Variants of a minibinder against a cyanobacterial acyl-CoA thioesterase

The starting design was a 77-residue minibinder that sat against its target, an acyl-CoA thioesterase from Cyanobacteriota, through its first helix and fourth strand.

Target sequence: MPETVTEQQHQRPWQIERAVLPQHTDHAGVMWHGSYLAWLEEARVEALRRAGLAYSDLSERGLELPVISLKIDYRQALLHGETVRVESWVLPQKGVKLPWRSAFLKANGSVAAEAHVELVLVDLSQGPGQRRLLRKAPEDLLQALEHLKKGPRQDSKAAQ

Starting binder: MSPLTRSLVRELARFLRDNVGVDDFVISVKRRDDPATDKTYYTLEATDPKTGLLYGRLNAVDAPDGLRVELKAFLRN

Backbone model:
């Protein structure tokens, strides 16, 4: 067999950290499926901000990045009181699709869930019911996407 | 309706509101058990009640090693 082609030189993942609170859980303290999707969105918004483009800047221009495809594997429950790290990577664009991969890590490092998300860029400037798929991103978004694919920069000491 | 089916219906509905921007749809549910593998397969489809236009689909596999969920949105033009 050839050497594994999945042995890519991984950039550091983009990440956020969240605590599982009662609002995220059912009556038994188990995290709802919808809470995972919300954290995925928060992770993407934060990564985009760190890559140089606040999501609000897109929204002010009538641009949005809706999810058109989501695959998520739920492997272990997440419980009230746990601290969870959401790690994300941005993959090369496939046509109009902007693919992301994420993992939900428990404090002990085990993977509780994994997700694959595909976004597209749409123009809503003609009203919310008139979504137009864009095939070309504006330059500032293209630059942010290149940064996202490379991962967060290794900050020097005392940075951020 | 089982707790999982209810959860999946809610998940698809929220997904559509957030990513397709529709509130008025009907969700159909199909379930198939496979006793040989101890898996249950779900297919949920959300359609416009008047036109039948497909807004989104959720597929899920509930298996001993976990739950896999796939959601797809079909954007209107």
């Amino acid at each position: 067999m050839p050497e594994t082609v999945t042995e890519q030189q991984h950039q550091r993942p983009w990440q956020i950290e969240r605590a599982v609170l009662p609002q995220h859980t059912d009556h038994a303290g188990v995290m709802w499926h919808g809470s995972y999707l919300a954290w995925l969105e928060e992770a993407r918004v934060e990564a985009l901000r760190r890559a140089g483009l606040a999501y609000s800047d897109l929204s002010e221009r009538g641009l949005e990045l809706p999810v058109i495809s989501l695959k998520i594997d739920y492997r272990q429950a997440l419980l009230h009181g746990e601290t969870v790290r959401v790690e994300s990577w941005v993959l090369p664009q496939k046509g109009v699709k902007l693919p992301w991969r994420s993992a939900f890590l428990k404090a002990n490092g085990s993977v509780a869930a994994e997700a694959h998300v595909e976004l597209v860029l749409v123009d809503l400037s003609q009203g919310p019911g008139q979504r137009r798929l864009l095939r070309k991103a504006p330059e500032d978004l293209l630059q942010a996407l290149e940064h996202l694919k490379k991962g967060p920069r290794q900050d020097s000491k005392a940075a951020q | 309706m089982s707790p999982l089916t209810r959860s999946l219906v809610r998940e698809l509905a929220r997904f559509l509101r957030d990513n397709v921007g529709v509130d008025d749809f009907v969700i159909s549910v199909k379930r198939r058990d496979d006793p040989a593998t101890d898996k249950t397969y779900y297919t949920l489809e959300a359609t416009d009640p008047k036109t039948g236009l497909l807004y989104g689909r959720l597929n899920a596999v509930d298996a001993p090693d976990g739950l896999r969920v796939e959601l797809k949105a079909f954007l209107r033009n």

All structures and binding effects here were computed, and confirming them would take experiments.

The binder's fourth strand ran alongside a target strand, with Leu67, Val69, Leu71 and Ala73 forming backbone hydrogen bonds to target Tyr74, Ile72, Leu70 and Ile68, respectively. Binder Arg68 added a salt bridge to target Asp73. On the binder's helix, Ser7, Arg10 and Glu11 faced a target patch of Trp32, His33 and Leu37. Farther along, binder Phe15 and Asn19 rested against target Val67. Each candidate was made from the best design so far, called the template, and compared with it.

Candidate 1. E11D raised predicted affinity and was carried forward. Binder Glu11 had lain against target His33 and Leu37. The shorter aspartate no longer reached Leu37 but hydrogen-bonded to His33. That bond may have outweighed the lost contacts, which included binder Arg10's with target Trp32.

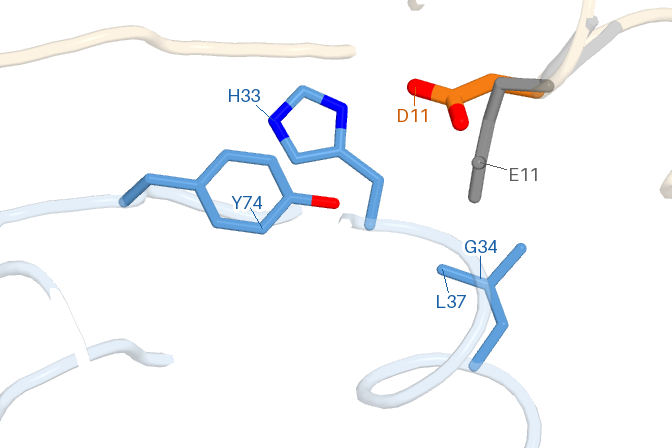
E11D is shown with the old side chain in gray, the new one in orange, and target His33, Gly34, Leu37 and Tyr74 in blue. Only one of the repeated predictions is pictured each time, with dashes for its possible hydrogen bonds; some don't hold up in repeat predictions, and the text doesn't count them.

Candidate 2. With N19L, predicted affinity fell sharply, and the template was retained. Binder Asn19 had hydrogen-bonded through its side chain to the backbone of target Val67. Leucine stayed against Val67 and made a backbone-to-backbone bond, but its side chain could not replace the amide's bond, a likely cause of the fall. A backbone bond to target Arg131 also disappeared.

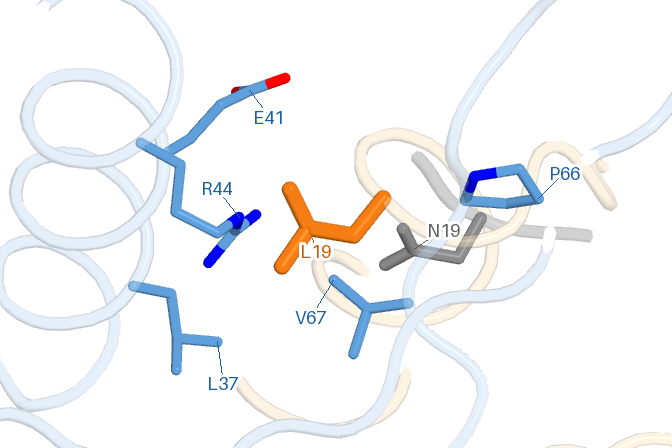
N19L is shown with target Leu37, Glu41, Arg44, Pro66 and Val67.

Candidate 3. D18R and R76H together raised predicted affinity, and both entered the template. On the binder's helix, Asp18 had lacked a stable partner, whereas Arg18 formed a salt bridge with target Glu41. Binder loop position 76 made no lasting contact with either side chain. The charge pairing was a plausible explanation, although neither change was tested alone.

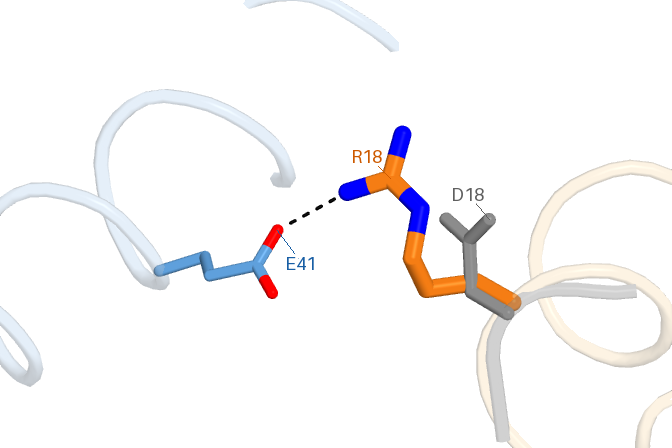
D18R is shown with target Glu41.

Candidate 4. S7D with N77A left predicted affinity about level, and neither was kept. Binder Ser7 had hydrogen-bonded to target His33, while aspartate only grazed that residue and Trp32. At the binder's C-terminus, alanine lost Asn77's faint contact with target Gly129, Gln130 and Arg131. Neither interaction appeared essential.

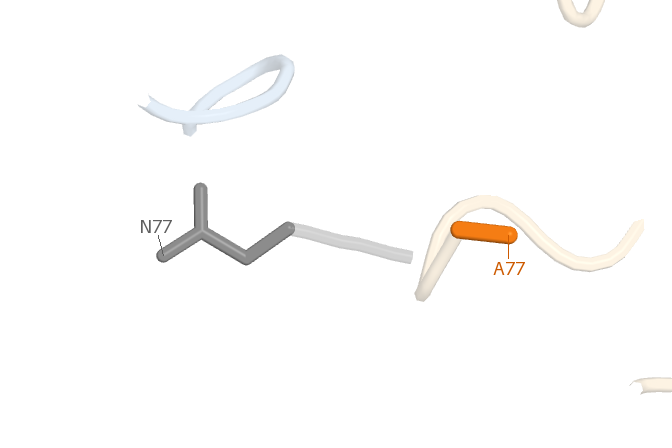
N77A is shown with the old binder superimposed on the new pose and no target residue near enough to draw.

Candidate 5. N19L, now on the template containing Arg18, lowered predicted affinity steeply and was discarded. The leucine touched target Glu41 as well as Val67, and again bonded to Val67 backbone to backbone. The added contact apparently could not make up for losing asparagine's side-chain hydrogen bond.

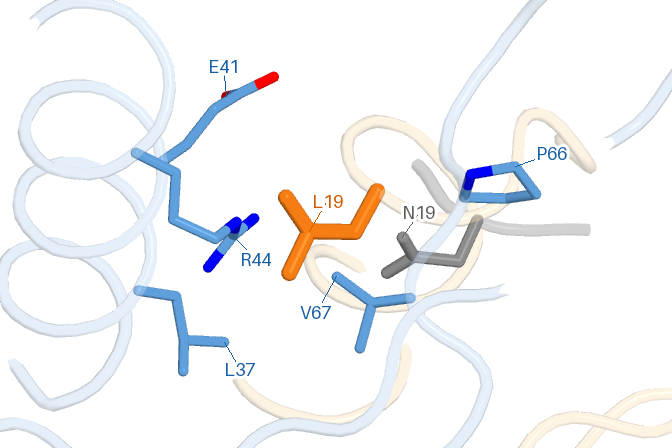
N19L appears beside target Leu37, Glu41, Arg44, Pro66 and Val67.

Candidate 6. F15E and L67E brought a large fall in predicted affinity and were dropped. Binder Phe15 had pressed against target Val67, but glutamate only brushed Val67 and Leu37. Binder Glu67 kept leucine's contacts with target Tyr74 and added a hydrogen bond to His33. Placing carboxylates beside largely nonpolar surfaces was probably costly, though the cost could not be assigned to either change.

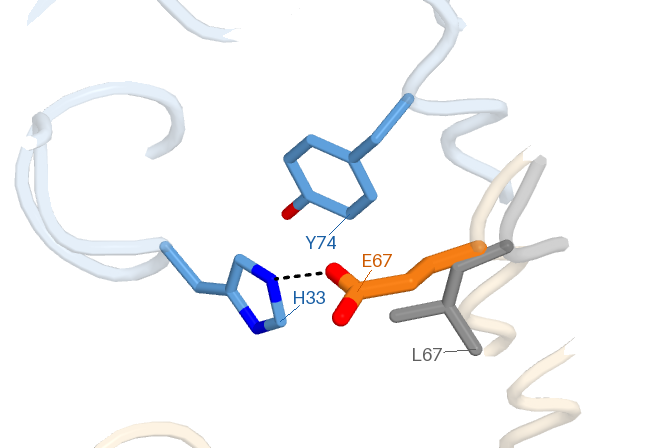
L67E is shown with target His33 and Tyr74.

Candidate 7. After D11L, predicted affinity rose, and this candidate became the template. Leucine gave up aspartate's hydrogen bond but lay against both target His33 and Leu37. Binder Arg10 and Arg14 also gained contact with target Trp32, as did binder Phe15 with target Leu37. Nonpolar coverage seemed to suit this patch better than either acidic side chain had.

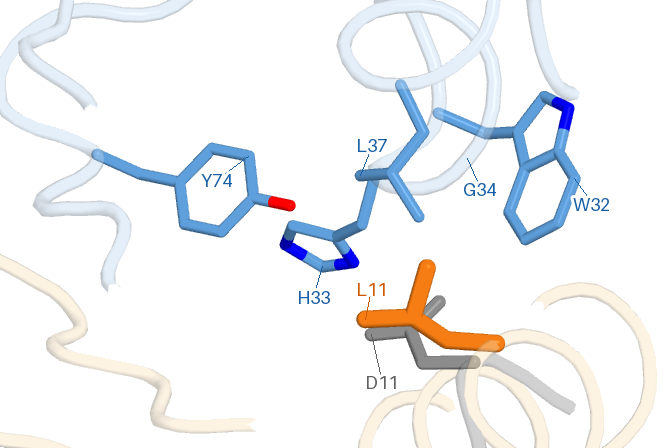
D11L appears among target Trp32, His33, Gly34, Leu37 and Tyr74.

Candidate 8. F15M combined with N19V lowered predicted affinity, so the template stood. Binder Met15 still met target Val67 but touched Ile68 in place of Leu37, and binder Ala73 lost its packing against Ile68. Binder Val19 contacted target Pro66 and Val67 without asparagine's side-chain hydrogen bond. That loss echoed N19L, but removing the aromatic ring may also have contributed.

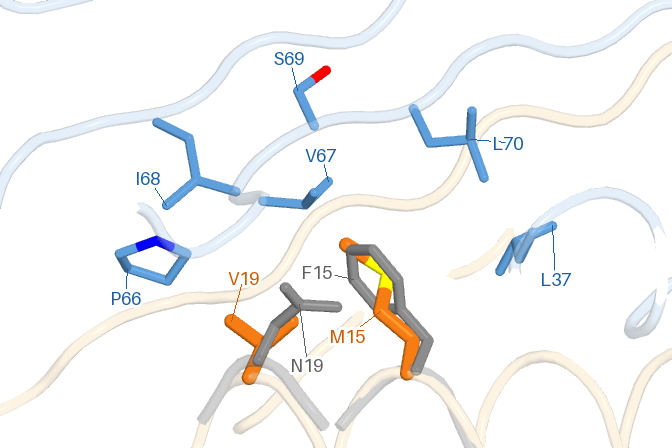
F15M and N19V are shown with target Leu37 and Pro66 through Leu70.

Candidate 9. With V20W and V69W, predicted affinity fell far below the template's, and neither was kept. Binder Val20 had offered only a backbone bond to target Arg131, while tryptophan also spread across target Pro66 through Ile68, Val120 and Val122. Binder Trp69 reached beyond valine's partners, target Ile72 and Tyr74, to His33, Leu37 and Leu70. However, binder Ser7 and Leu67 lost their interactions with His33, and binder Arg68 lost its salt bridge to target Asp73. One or both bulky rings may have disturbed the surrounding fit.

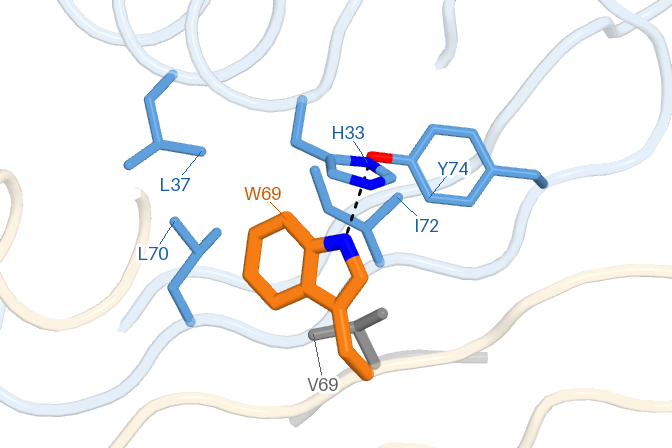
V69W is shown with target His33, Leu37, Leu70, Ile72 and Tyr74.

Candidate 10. R14K and A73S made little difference to predicted affinity and were set aside. Binder Lys14 kept arginine's contact with target Trp32 and touched Gly34 instead of Ala38. Binder Ser73 preserved the strand pairing but traded packing against target Ile68 for a hydrogen bond to the Val67 backbone. These exchanges may have roughly balanced.

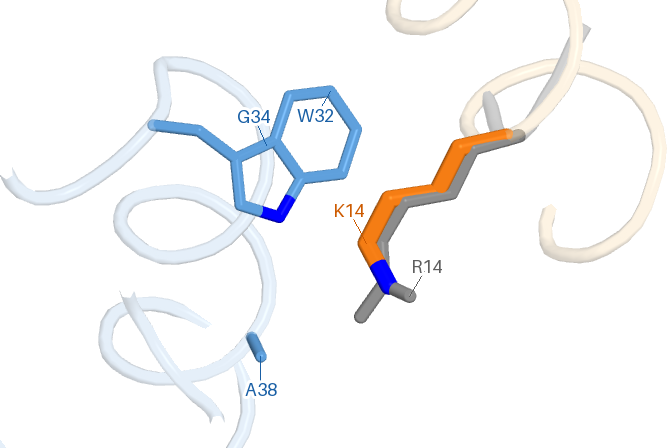
R14K appears beside target Trp32, Gly34 and Ala38.

Candidate 11. With G66I, predicted affinity held about steady, and glycine stayed. On the binder's fourth strand, Gly66 had only skimmed target Tyr74, whereas isoleucine lay against Asp73 and Arg75. A nonpolar side chain probably had little to gain from these charged neighbors.

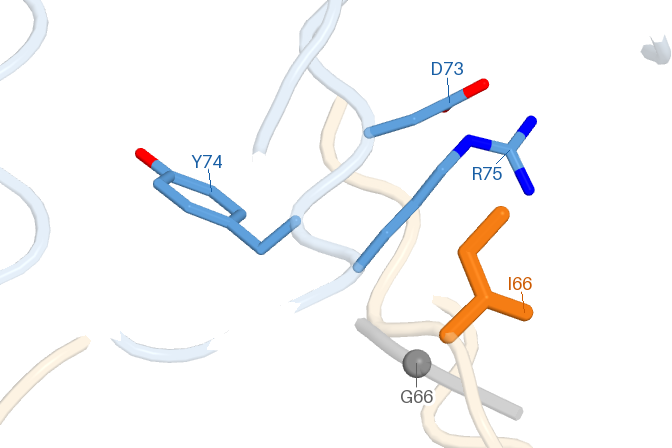
G66I is shown with target Asp73, Tyr74 and Arg75.

Candidate 12. L67V left predicted affinity essentially unchanged and was not adopted. Valine lost binder Leu67's contact with target His33 but kept the backbone bond and packing with Tyr74, which may have mattered more. Binder Arg14 also gained a hydrogen bond to the backbone of target Gly34.

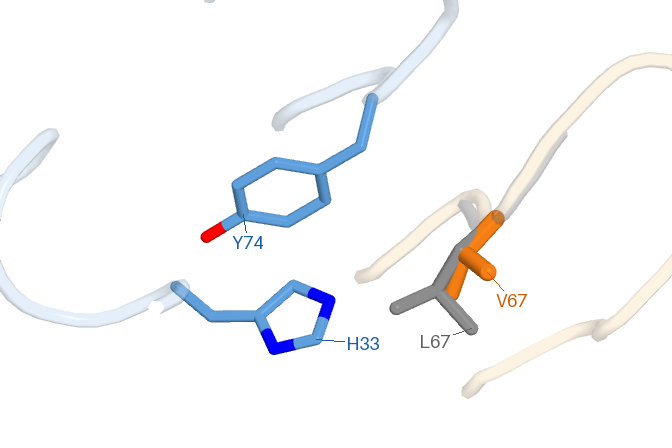
L67V appears beside target His33 and Tyr74.

Candidate 13. R18K gave much the same predicted affinity, so arginine remained. Lysine preserved the salt bridge to target Glu41, suggesting that either long, positive side chain could serve at this point on the binder's helix.

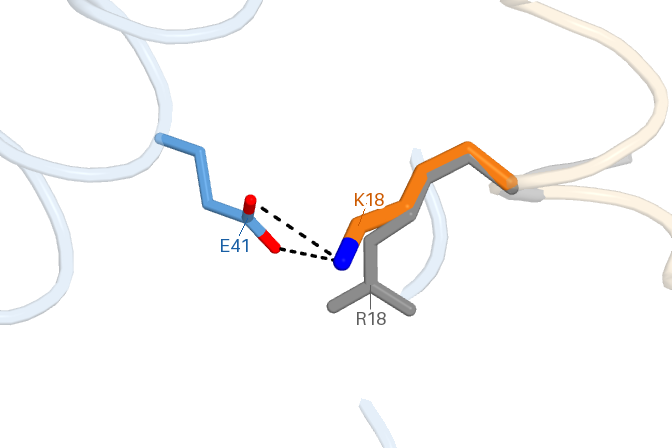
R18K is shown with target Glu41.

Candidate 14. G66T produced no clear shift in predicted affinity and was left out. Unlike glycine, threonine contacted target Asp73 and hydrogen-bonded to Arg75. As with isoleucine, the added contacts brought no evident benefit, perhaps because water already satisfied these charged groups.

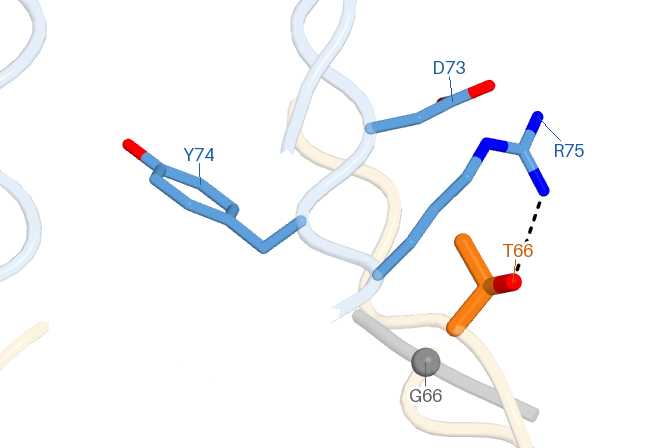
G66T appears beside target Asp73, Tyr74 and Arg75.

Candidate 15. L67I roughly matched the template in predicted affinity and did not replace it. Like valine, isoleucine maintained the interactions with target Tyr74 and lost leucine's contact with His33. Binder position 67 thus seemed tolerant of different branched nonpolar shapes.

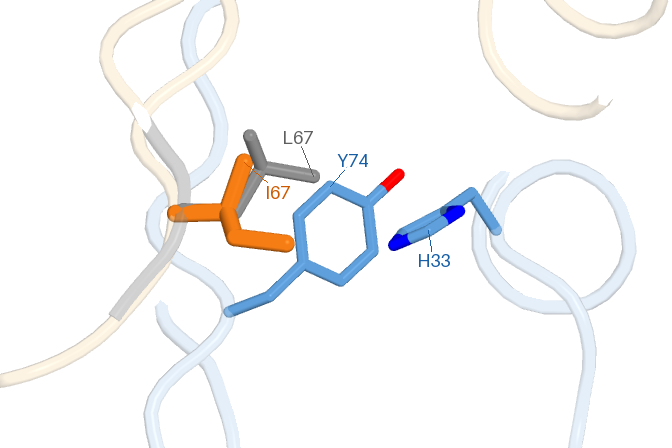
L67I is shown with target His33 and Tyr74.

Candidate 16. L11A caused predicted affinity to fall, and leucine was retained. Alanine still touched target His33 but no longer reached Leu37. Binder Leu8 gained contact with His33 while binder Leu67 lost it. The result suggested that a nonpolar side chain at binder position 11 needed enough size to span the patch.

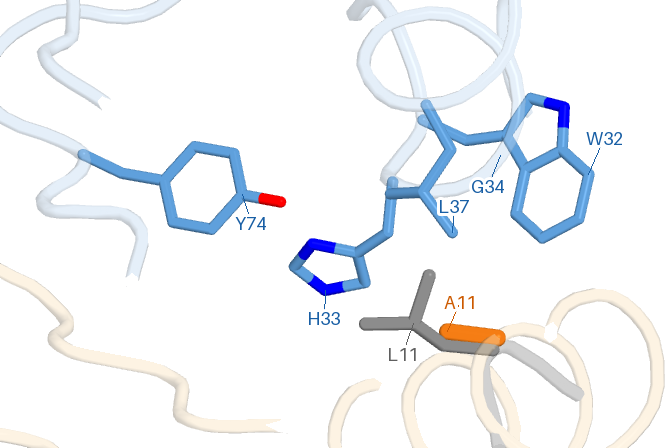
L11A appears among target Trp32, His33, Gly34, Leu37 and Tyr74.

Candidate 17. After R10V, predicted affinity stayed about where it was, and the template stood. Valine rested against target Trp32 as binder Arg10 had, so that contact apparently needed no positive charge. Binder Phe15 lost its contact with target Leu37 at no evident cost.

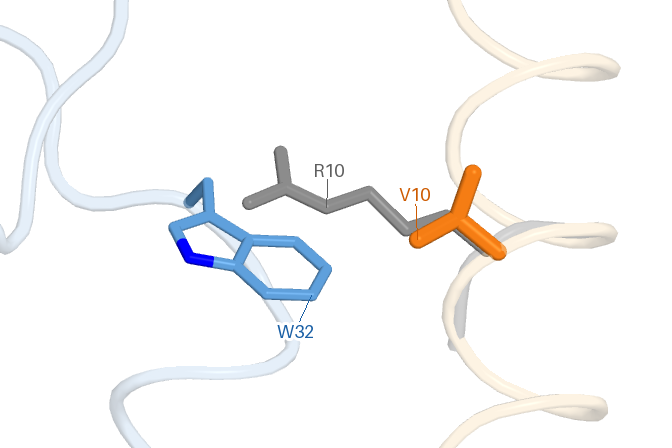
R10V is shown with target Trp32.

The best design overall was candidate 7, which differed from the start by E11L, D18R and R76H. Its predicted affinity was far higher than the starting design's, and its interface was modelled with confidence.

Final binder: MSPLTRSLVRLLARFLRRNVGVDDFVISVKRRDDPATDKTYYTLEATDPKTGLLYGRLNAVDAPDGLRVELKAFLHN

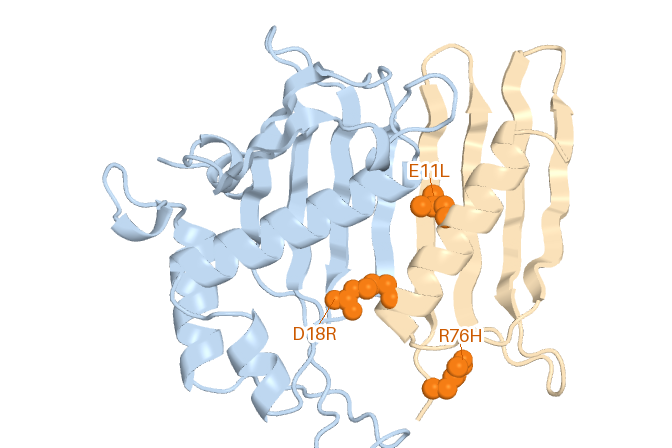
The whole final complex is shown with the target in pale blue, the binder in pale orange, and the side chains changed by E11L, D18R and R76H as orange spheres.

For this target, the predictions favored a binder strand paired with target Ile68 through Tyr74, beside a helix covering target His33, Leu37 and Val67. The clearest preferences on the binder were a leucine-sized nonpolar side chain at position 11 and an asparagine at 19, hydrogen-bonded to the target backbone. Paired changes gave less direct support to an aromatic ring at binder position 15 and to arginine or lysine at 18, opposite target Glu41. Binder position 67 accepted leucine, valine or isoleucine against target Tyr74, while the changes tried at binder positions 7, 10, 14, 66, 73 and 77 made little difference. The predictions argued against shrinking binder Leu11 to alanine or making Asn19 nonpolar. They also disfavored glutamates together at binder positions 15 and 67, and tryptophans together at 20 and 69, despite the extra surface those rings touched.